Mutations in a nanobody designed against an acyl carrier protein

The target is an acyl carrier protein from Prosthecobacter.

Target sequence: MSDTLNSVVAIIREAVPGAEINPEADGDRSFKELGIDSLDKMSLLLGIQEKWNLEFTEQEIAELNSINDICRKVG

Starting nanobody (numbered sequentially, like the target): EVKLVESGGGLVQPGGSLRLSCAASGSILLFQKVGWYRQTPGKQRDLVADISHFGRTNYGDSVKGRFTISRDNTKNTVYLQMNSLKPEDTAVYYCYGRGLLNKEYWGQGTQVTVSS

A model of the two together, with the target as the first chain:
Amino acid sequence: MSDTLNSVVAIIREAVPGAEINPEADGDRSFKELGIDSLDKMSLLLGIQEKWNLEFTEQEIAELNSINDICRKVG
Amino acid sequence: EVKLVESGGGLVQPGGSLRLSCAASGSILLFQKVGWYRQTPGKQRDLVADISHFGRTNYGDSVKGRFTISRDNTKNTVYLQMNSLKPEDTAVYYCYGRGLLNKEYWGQGTQVTVSS
């Protein structure tokens, strides 16, 4: 599991306590399929922004819908 | 729609302490930064302190070592502990938040007066 993937998953677990994520199986599953709602998505993206010192646009937020989407964006 | 409501302001003597609270109507974790600005009449609002999504703190130079920002995520509340207060700290203190897409949220302000 890459350092980027590890970091993204750690941020999601902190933002969504109790999220059950298998990083090797769930990378392309949508956040909706993982039970991560829109408020949870906003919180985890703020964590990603802080970790990688990014500011996402509205369009980028709409396109970031899975763990792998985030990994491709920040990697 | 998130609202920020301050409390805890008032009159205090120099050298005294006050604790300000800012309650958010939604989750405090929906902010990239949340904290406090202050303003005296005729001047711009100045950063007092903020705390990031991961809890990293930042302070204005004039308050370092005297003020402490903290938060309680379960109460969706941010606190400012103000110690060793000086007359120069007299101002309206505003709770401030910056959310996703850099949206800004301001409270209505609470007066802090440091006078003997």

All structures and binding effects described here are computed predictions, not measurements.

(1) The first mutant combines S27G in the nanobody's CDR1 with H53I in CDR2. S27 has no lasting contact with the target, while H53 rests against target S43 and L46 and hydrogen-bonds to the S43 backbone. Predicted affinity increases, and both mutations are carried forward. G27 also stays clear of the target. I53 gives up S43 but keeps L46 and a backbone hydrogen bond to target E50. Nanobody L30 gains contact with target L39 and Q32 bonds to E50, while F54 leaves target I11 and G47. Isoleucine may suit the nonpolar L46, though this mutant cannot separate the two changes.

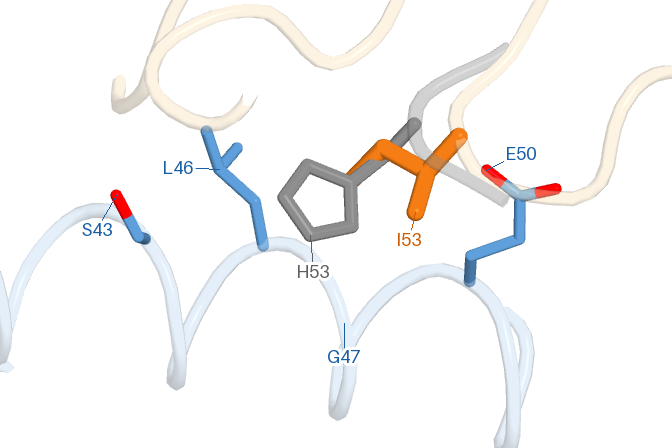
H53I beside target S43, L46, G47 and E50, with the old side chain gray, the new one orange and target residues blue. Throughout, dashed lines are the polar contacts of just the one model drawn; a bond that most other predictions lack is treated as absent in the text.

(2) Q32A shortens a CDR1 glutamine that lies against target L46 and hydrogen-bonds to its backbone, as well as to Q49 and E50. The mutation is predicted to impair binding severely. A32 only grazes L46, and nanobody S52, I53 and F54 all lose their hydrogen bonds to E50. The glutamine amide probably anchors CDR1 to this helix and helps hold CDR2 in place.

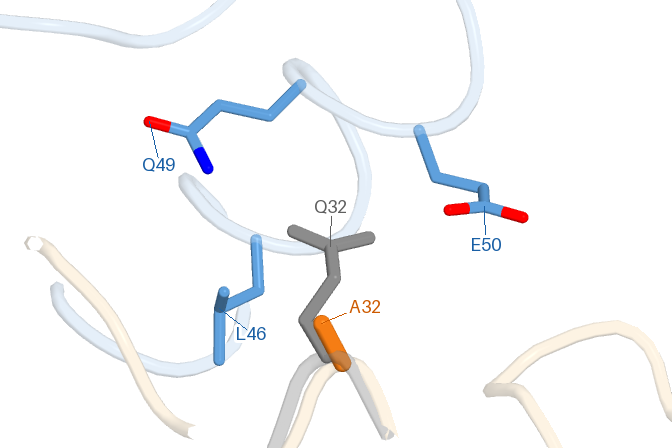
Q32A with target L46, Q49 and E50.

(3) F31Y in CDR1 is paired with L100V in CDR3. F31 makes only marginal contact with target L46, whereas L100 sits on the hydrophobic patch formed by target M42, L46 and I61. Predicted affinity decreases sharply, and the nanobody has no reliable placement on the target. The shorter valine may fail to fill the patch, but the added hydroxyl at position 31 could also be responsible.

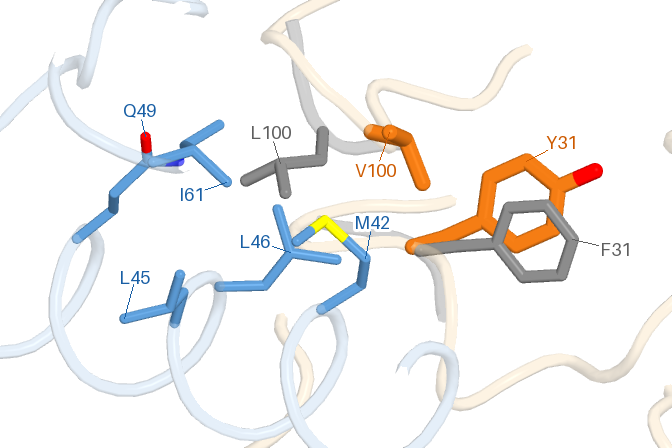
L100V and F31Y with target M42, L45, L46, Q49 and I61.

(4) I53H restores the original histidine while retaining G27, replacing an isoleucine whose side chain leans on target L46. Relative to the best design so far, predicted affinity decreases. H53 contacts L46 and G47, and nanobody F54 returns to target I11 and G47, but Q32 loses its hydrogen bonds to E50 and the L46 backbone. This reversal suggests that H53I contributes to the first mutant's gain, perhaps because isoleucine is more hydrophobic than histidine.

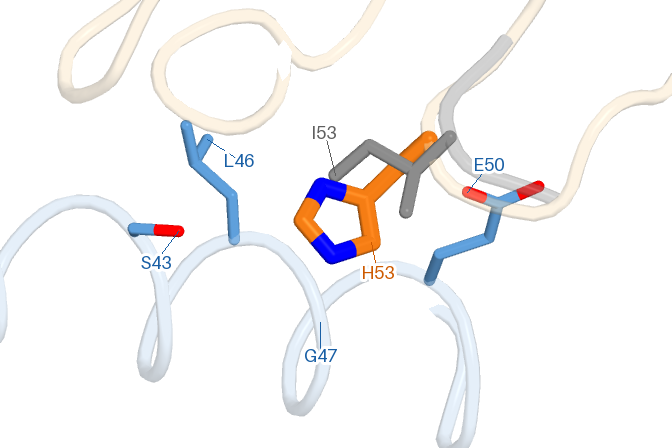
I53H with target S43, L46, G47 and E50.

(5) F54Y adds a hydroxyl to a CDR2 ring that lies along target E50 and K51, at a position whose backbone hydrogen-bonds to E50. This change is predicted to impair binding. Y54 still touches E50 but loses K51 and the backbone bond. Nanobody Q32 and S52 also lose their bonds to E50, and Q32 its bond to the L46 backbone. Accommodating the hydroxyl may shift the loop enough to disturb this network.

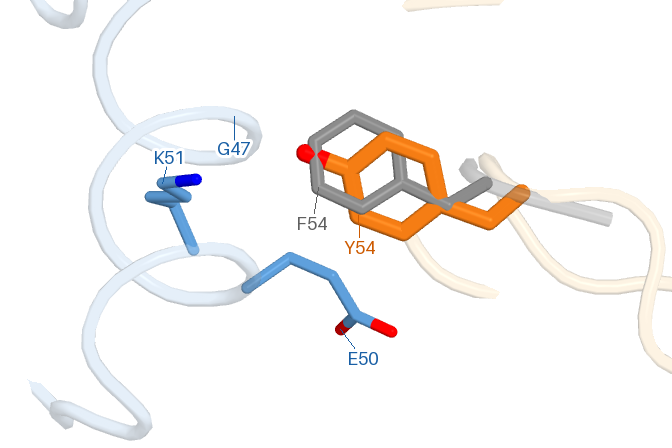
F54Y with target G47, E50 and K51.

(6) This mutant carries L30F in CDR1 and L101E in CDR3. L30 touches target L39, and L101 nestles against target T57, E58 and I61. A large decrease in predicted affinity follows, with no well-defined complex. A glutamate near target E58 could be repelled, and it is a poor partner for I61, although the bulkier F30 may also contribute.

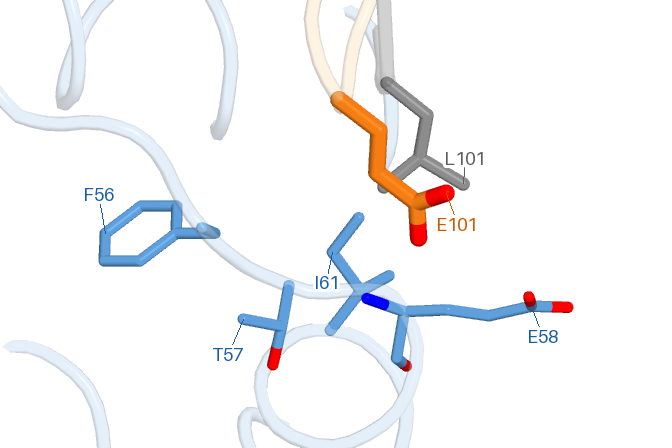
L101E with target F56, T57, E58 and I61.

(7) L101Y places an aromatic residue where the CDR3 leucine meets target T57, E58 and I61. On its own, it is predicted to impair binding greatly. The modelled orientation is too uncertain to assign new contacts. The site, where a target loop meets a helix, may be too tight for a long, rigid ring.

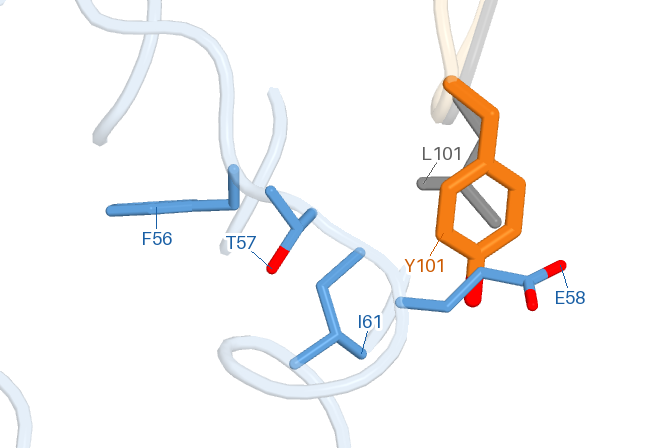
L101Y with target F56, T57, E58 and I61.

(8) L30Y and F31W enlarge adjacent CDR1 residues, the first in contact with target L39 and the second just brushing L46. Predicted affinity decreases steeply, and no dependable binding arrangement emerges. The extra bulk could crowd the target helix or reshape CDR1, but neither mutation can be singled out.

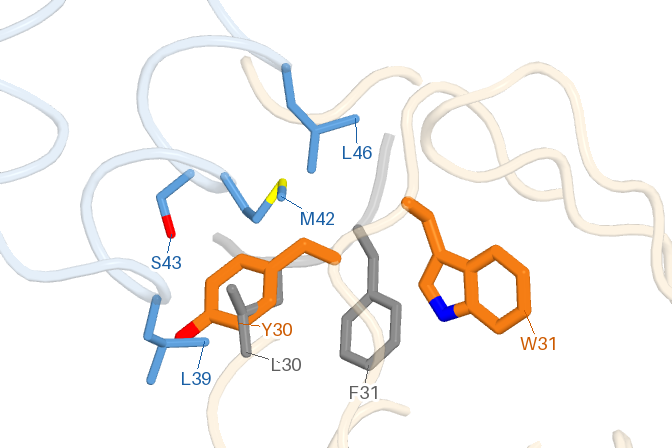
L30Y and F31W with target L39, M42, S43 and L46.

(9) L101R introduces a positive charge in place of the leucine that contacts target T57, E58 and I61. The mutation is predicted to impair binding substantially, leaving the nanobody's position unresolved. Although arginine could in principle pair with E58, the result suggests that a compact nonpolar contact matters more here than complementary charge.

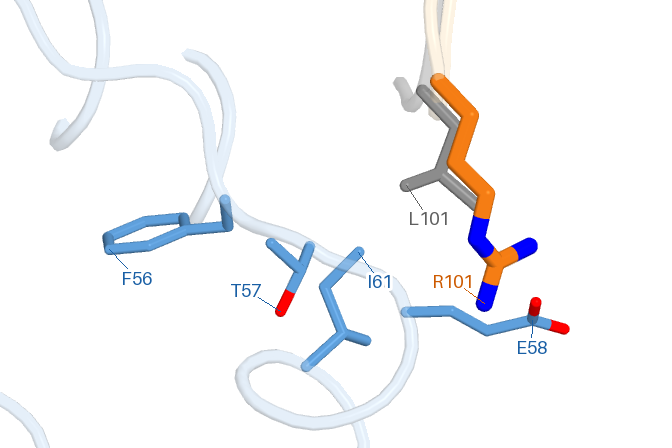
L101R, overlaid on the earlier design's pose, with target F56, T57, E58 and I61.

(10) Q32L and I53M alter residues that both rest on target L46, with Q32 also hydrogen-bonding to Q49, E50 and the L46 backbone. Together they bring a large decrease in predicted affinity, and the complex cannot be modelled with confidence. Leucine cannot make the amide's hydrogen bonds, an explanation consistent with Q32A, but the effect of M53 alone is unknown.

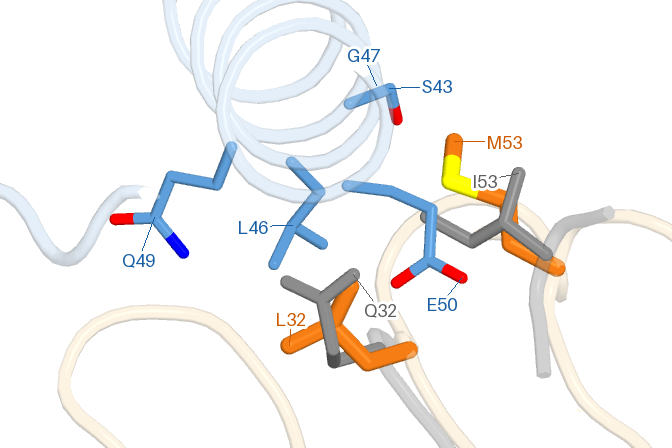
I53M and Q32L with target S43, L46, G47, Q49 and E50.

(11) L29P changes a CDR1 residue whose side chain touches target A15 and whose backbone hydrogen-bonds to target S43. Predicted affinity decreases drastically, and no trustworthy docking results. Proline has no backbone NH and restricts the chain's conformation, so it may break the bond to S43 or distort the loop.

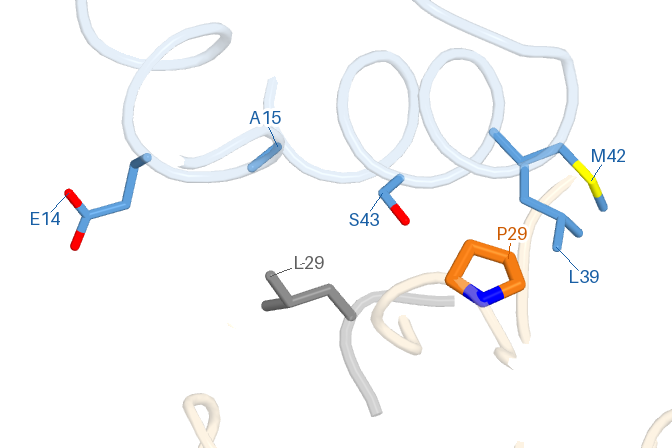
L29P, overlaid on the earlier design's pose, with target E14, A15, L39, M42 and S43.

(12) Q32F substitutes a phenyl ring for the amide that bonds to target Q49, E50 and the L46 backbone. It is predicted to impair binding severely, and the binding geometry becomes uncertain. As with alanine and leucine, the side chain cannot hydrogen-bond, and offering L46 more nonpolar surface apparently does not compensate.

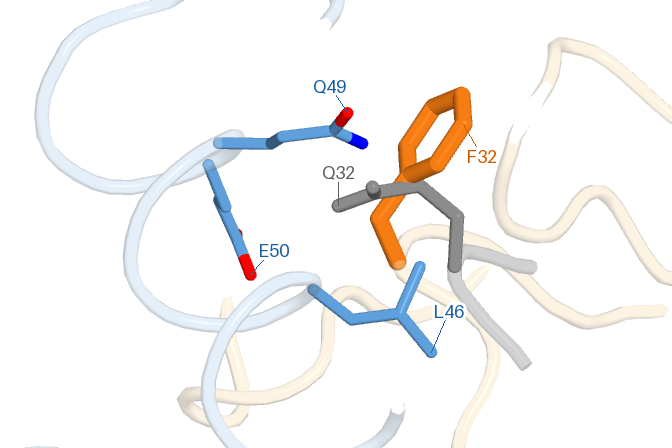
Q32F with target L46, Q49 and E50.

(13) L101F exchanges the leucine beside target T57, E58 and I61 for a larger hydrophobic residue. Here predicted affinity decreases sharply, without a credible bound arrangement. Since phenylalanine fares poorly too, the hydroxyl alone is unlikely to explain L101Y. The site seems to require leucine's size and branched shape as well as its nonpolar character.

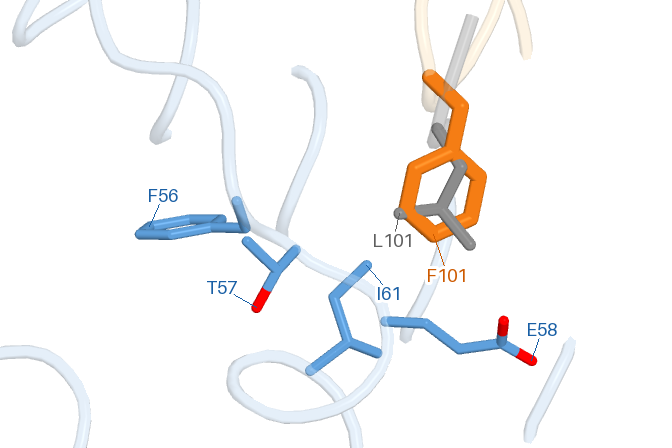
L101F with target F56, T57, E58 and I61.

(14) I53Y replaces the CDR2 isoleucine, which touches target L46 and bonds through its backbone to E50. Predicted affinity increases greatly, and this mutant becomes the best design so far. Y53 spreads across target S43, L46, G47 and E50, hydrogen-bonds to the side chain and backbone of S43, and retains the bond to E50. Nanobody L30 gains contact with S43 and F54 regains target I11 and G47, though Q32 loses its bond to the L46 backbone. Because G47 has no side chain, it probably leaves room for a broad ring that covers more of the helix than isoleucine or histidine can.

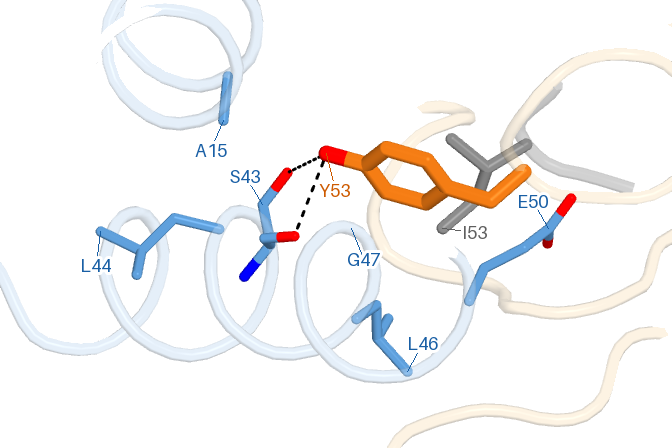
I53Y with target A15, S43, L44, L46, G47 and E50.

(15) Y53W enlarges the ring that covers target S43, L46, G47 and E50 and removes its hydroxyl. The mutation is predicted to improve binding and is carried forward. W53 loses the hydrogen bond to the S43 side chain but keeps those to the S43 backbone and E50. It stays on S43, L46 and G47 while extending to target I11, E14 and A15, and nanobody Q32 recovers its bond to the L46 backbone. The indole likely helps by bridging two helices while still supplying a hydrogen-bond donor.

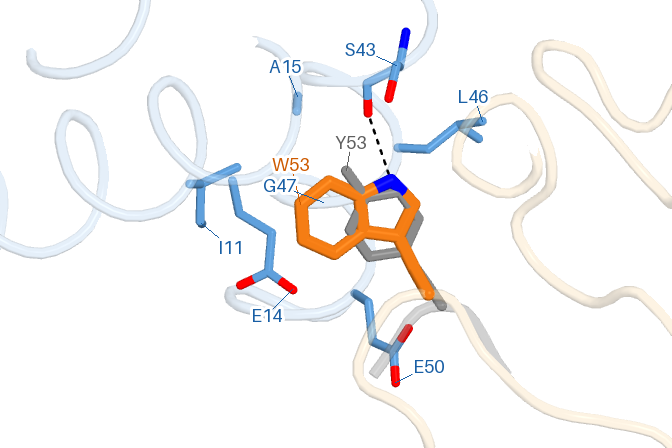
Y53W with target I11, E14, A15, S43, L46, G47 and E50.

(16) W53H and F54L shrink neighboring CDR2 residues. W53 spans the target from I11, E14 and A15 to S43, L46 and G47, and F54 contacts I11, G47, E50 and K51. Against the best design so far, predicted affinity decreases greatly. H53 no longer reaches I11, E14 or A15, L54 retains only E50 and K51, and nanobody L30 leaves S43. Both mutated positions keep their hydrogen bonds, which points to lost packing as the cause, though each mutation's share is unknown.

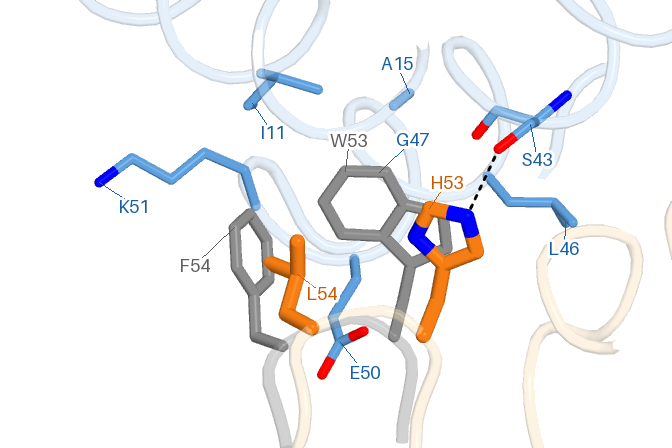
W53H and F54L with target I11, A15, S43, L46, G47, E50 and K51.

The best design overall is mutant 15, which differs from the start by S27G and H53W. It has a confidently modelled interface and a large increase in predicted affinity over the starting nanobody.

Final sequence: EVKLVESGGGLVQPGGSLRLSCAASGGILLFQKVGWYRQTPGKQRDLVADISWFGRTNYGDSVKGRFTISRDNTKNTVYLQMNSLKPEDTAVYYCYGRGLLNKEYWGQGTQVTVSS

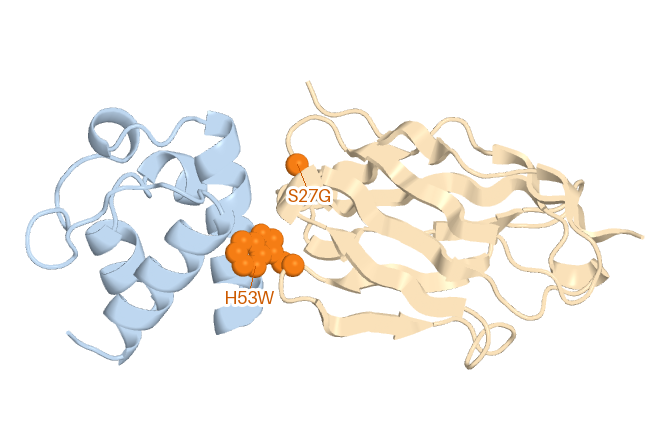
The final complex, with the target pale blue, the nanobody pale orange and side chains that differ from the start as orange spheres.

The predictions favor a binder that covers the target helix bearing S43, L46 and G47 with hydrophobic side chains and secures it with hydrogen bonds. Nanobody position 53 does best with a large aromatic that can donate a hydrogen bond, especially tryptophan, which also reaches target I11, E14 and A15. Phenylalanine is preferred to tyrosine at 54, beside target I11, G47, E50 and K51. Glutamine at 32 supplies bonds to target Q49 and the L46 backbone, while S52 and the backbone of 53 and 54 hold target E50. In CDR3, leucine suits position 101 against target T57, E58 and I61. L100 covers target M42, L46 and I61, and L30 meets L39 and S43, though both are changed only in double mutants. Position 27 makes no steady contact, and glycine has no demonstrated benefit there.

The predictions argue against nonpolar residues at 32, aromatic or charged residues at 101, proline at 29, enlarging 30 and 31 together, and shrinking 53 and 54 together.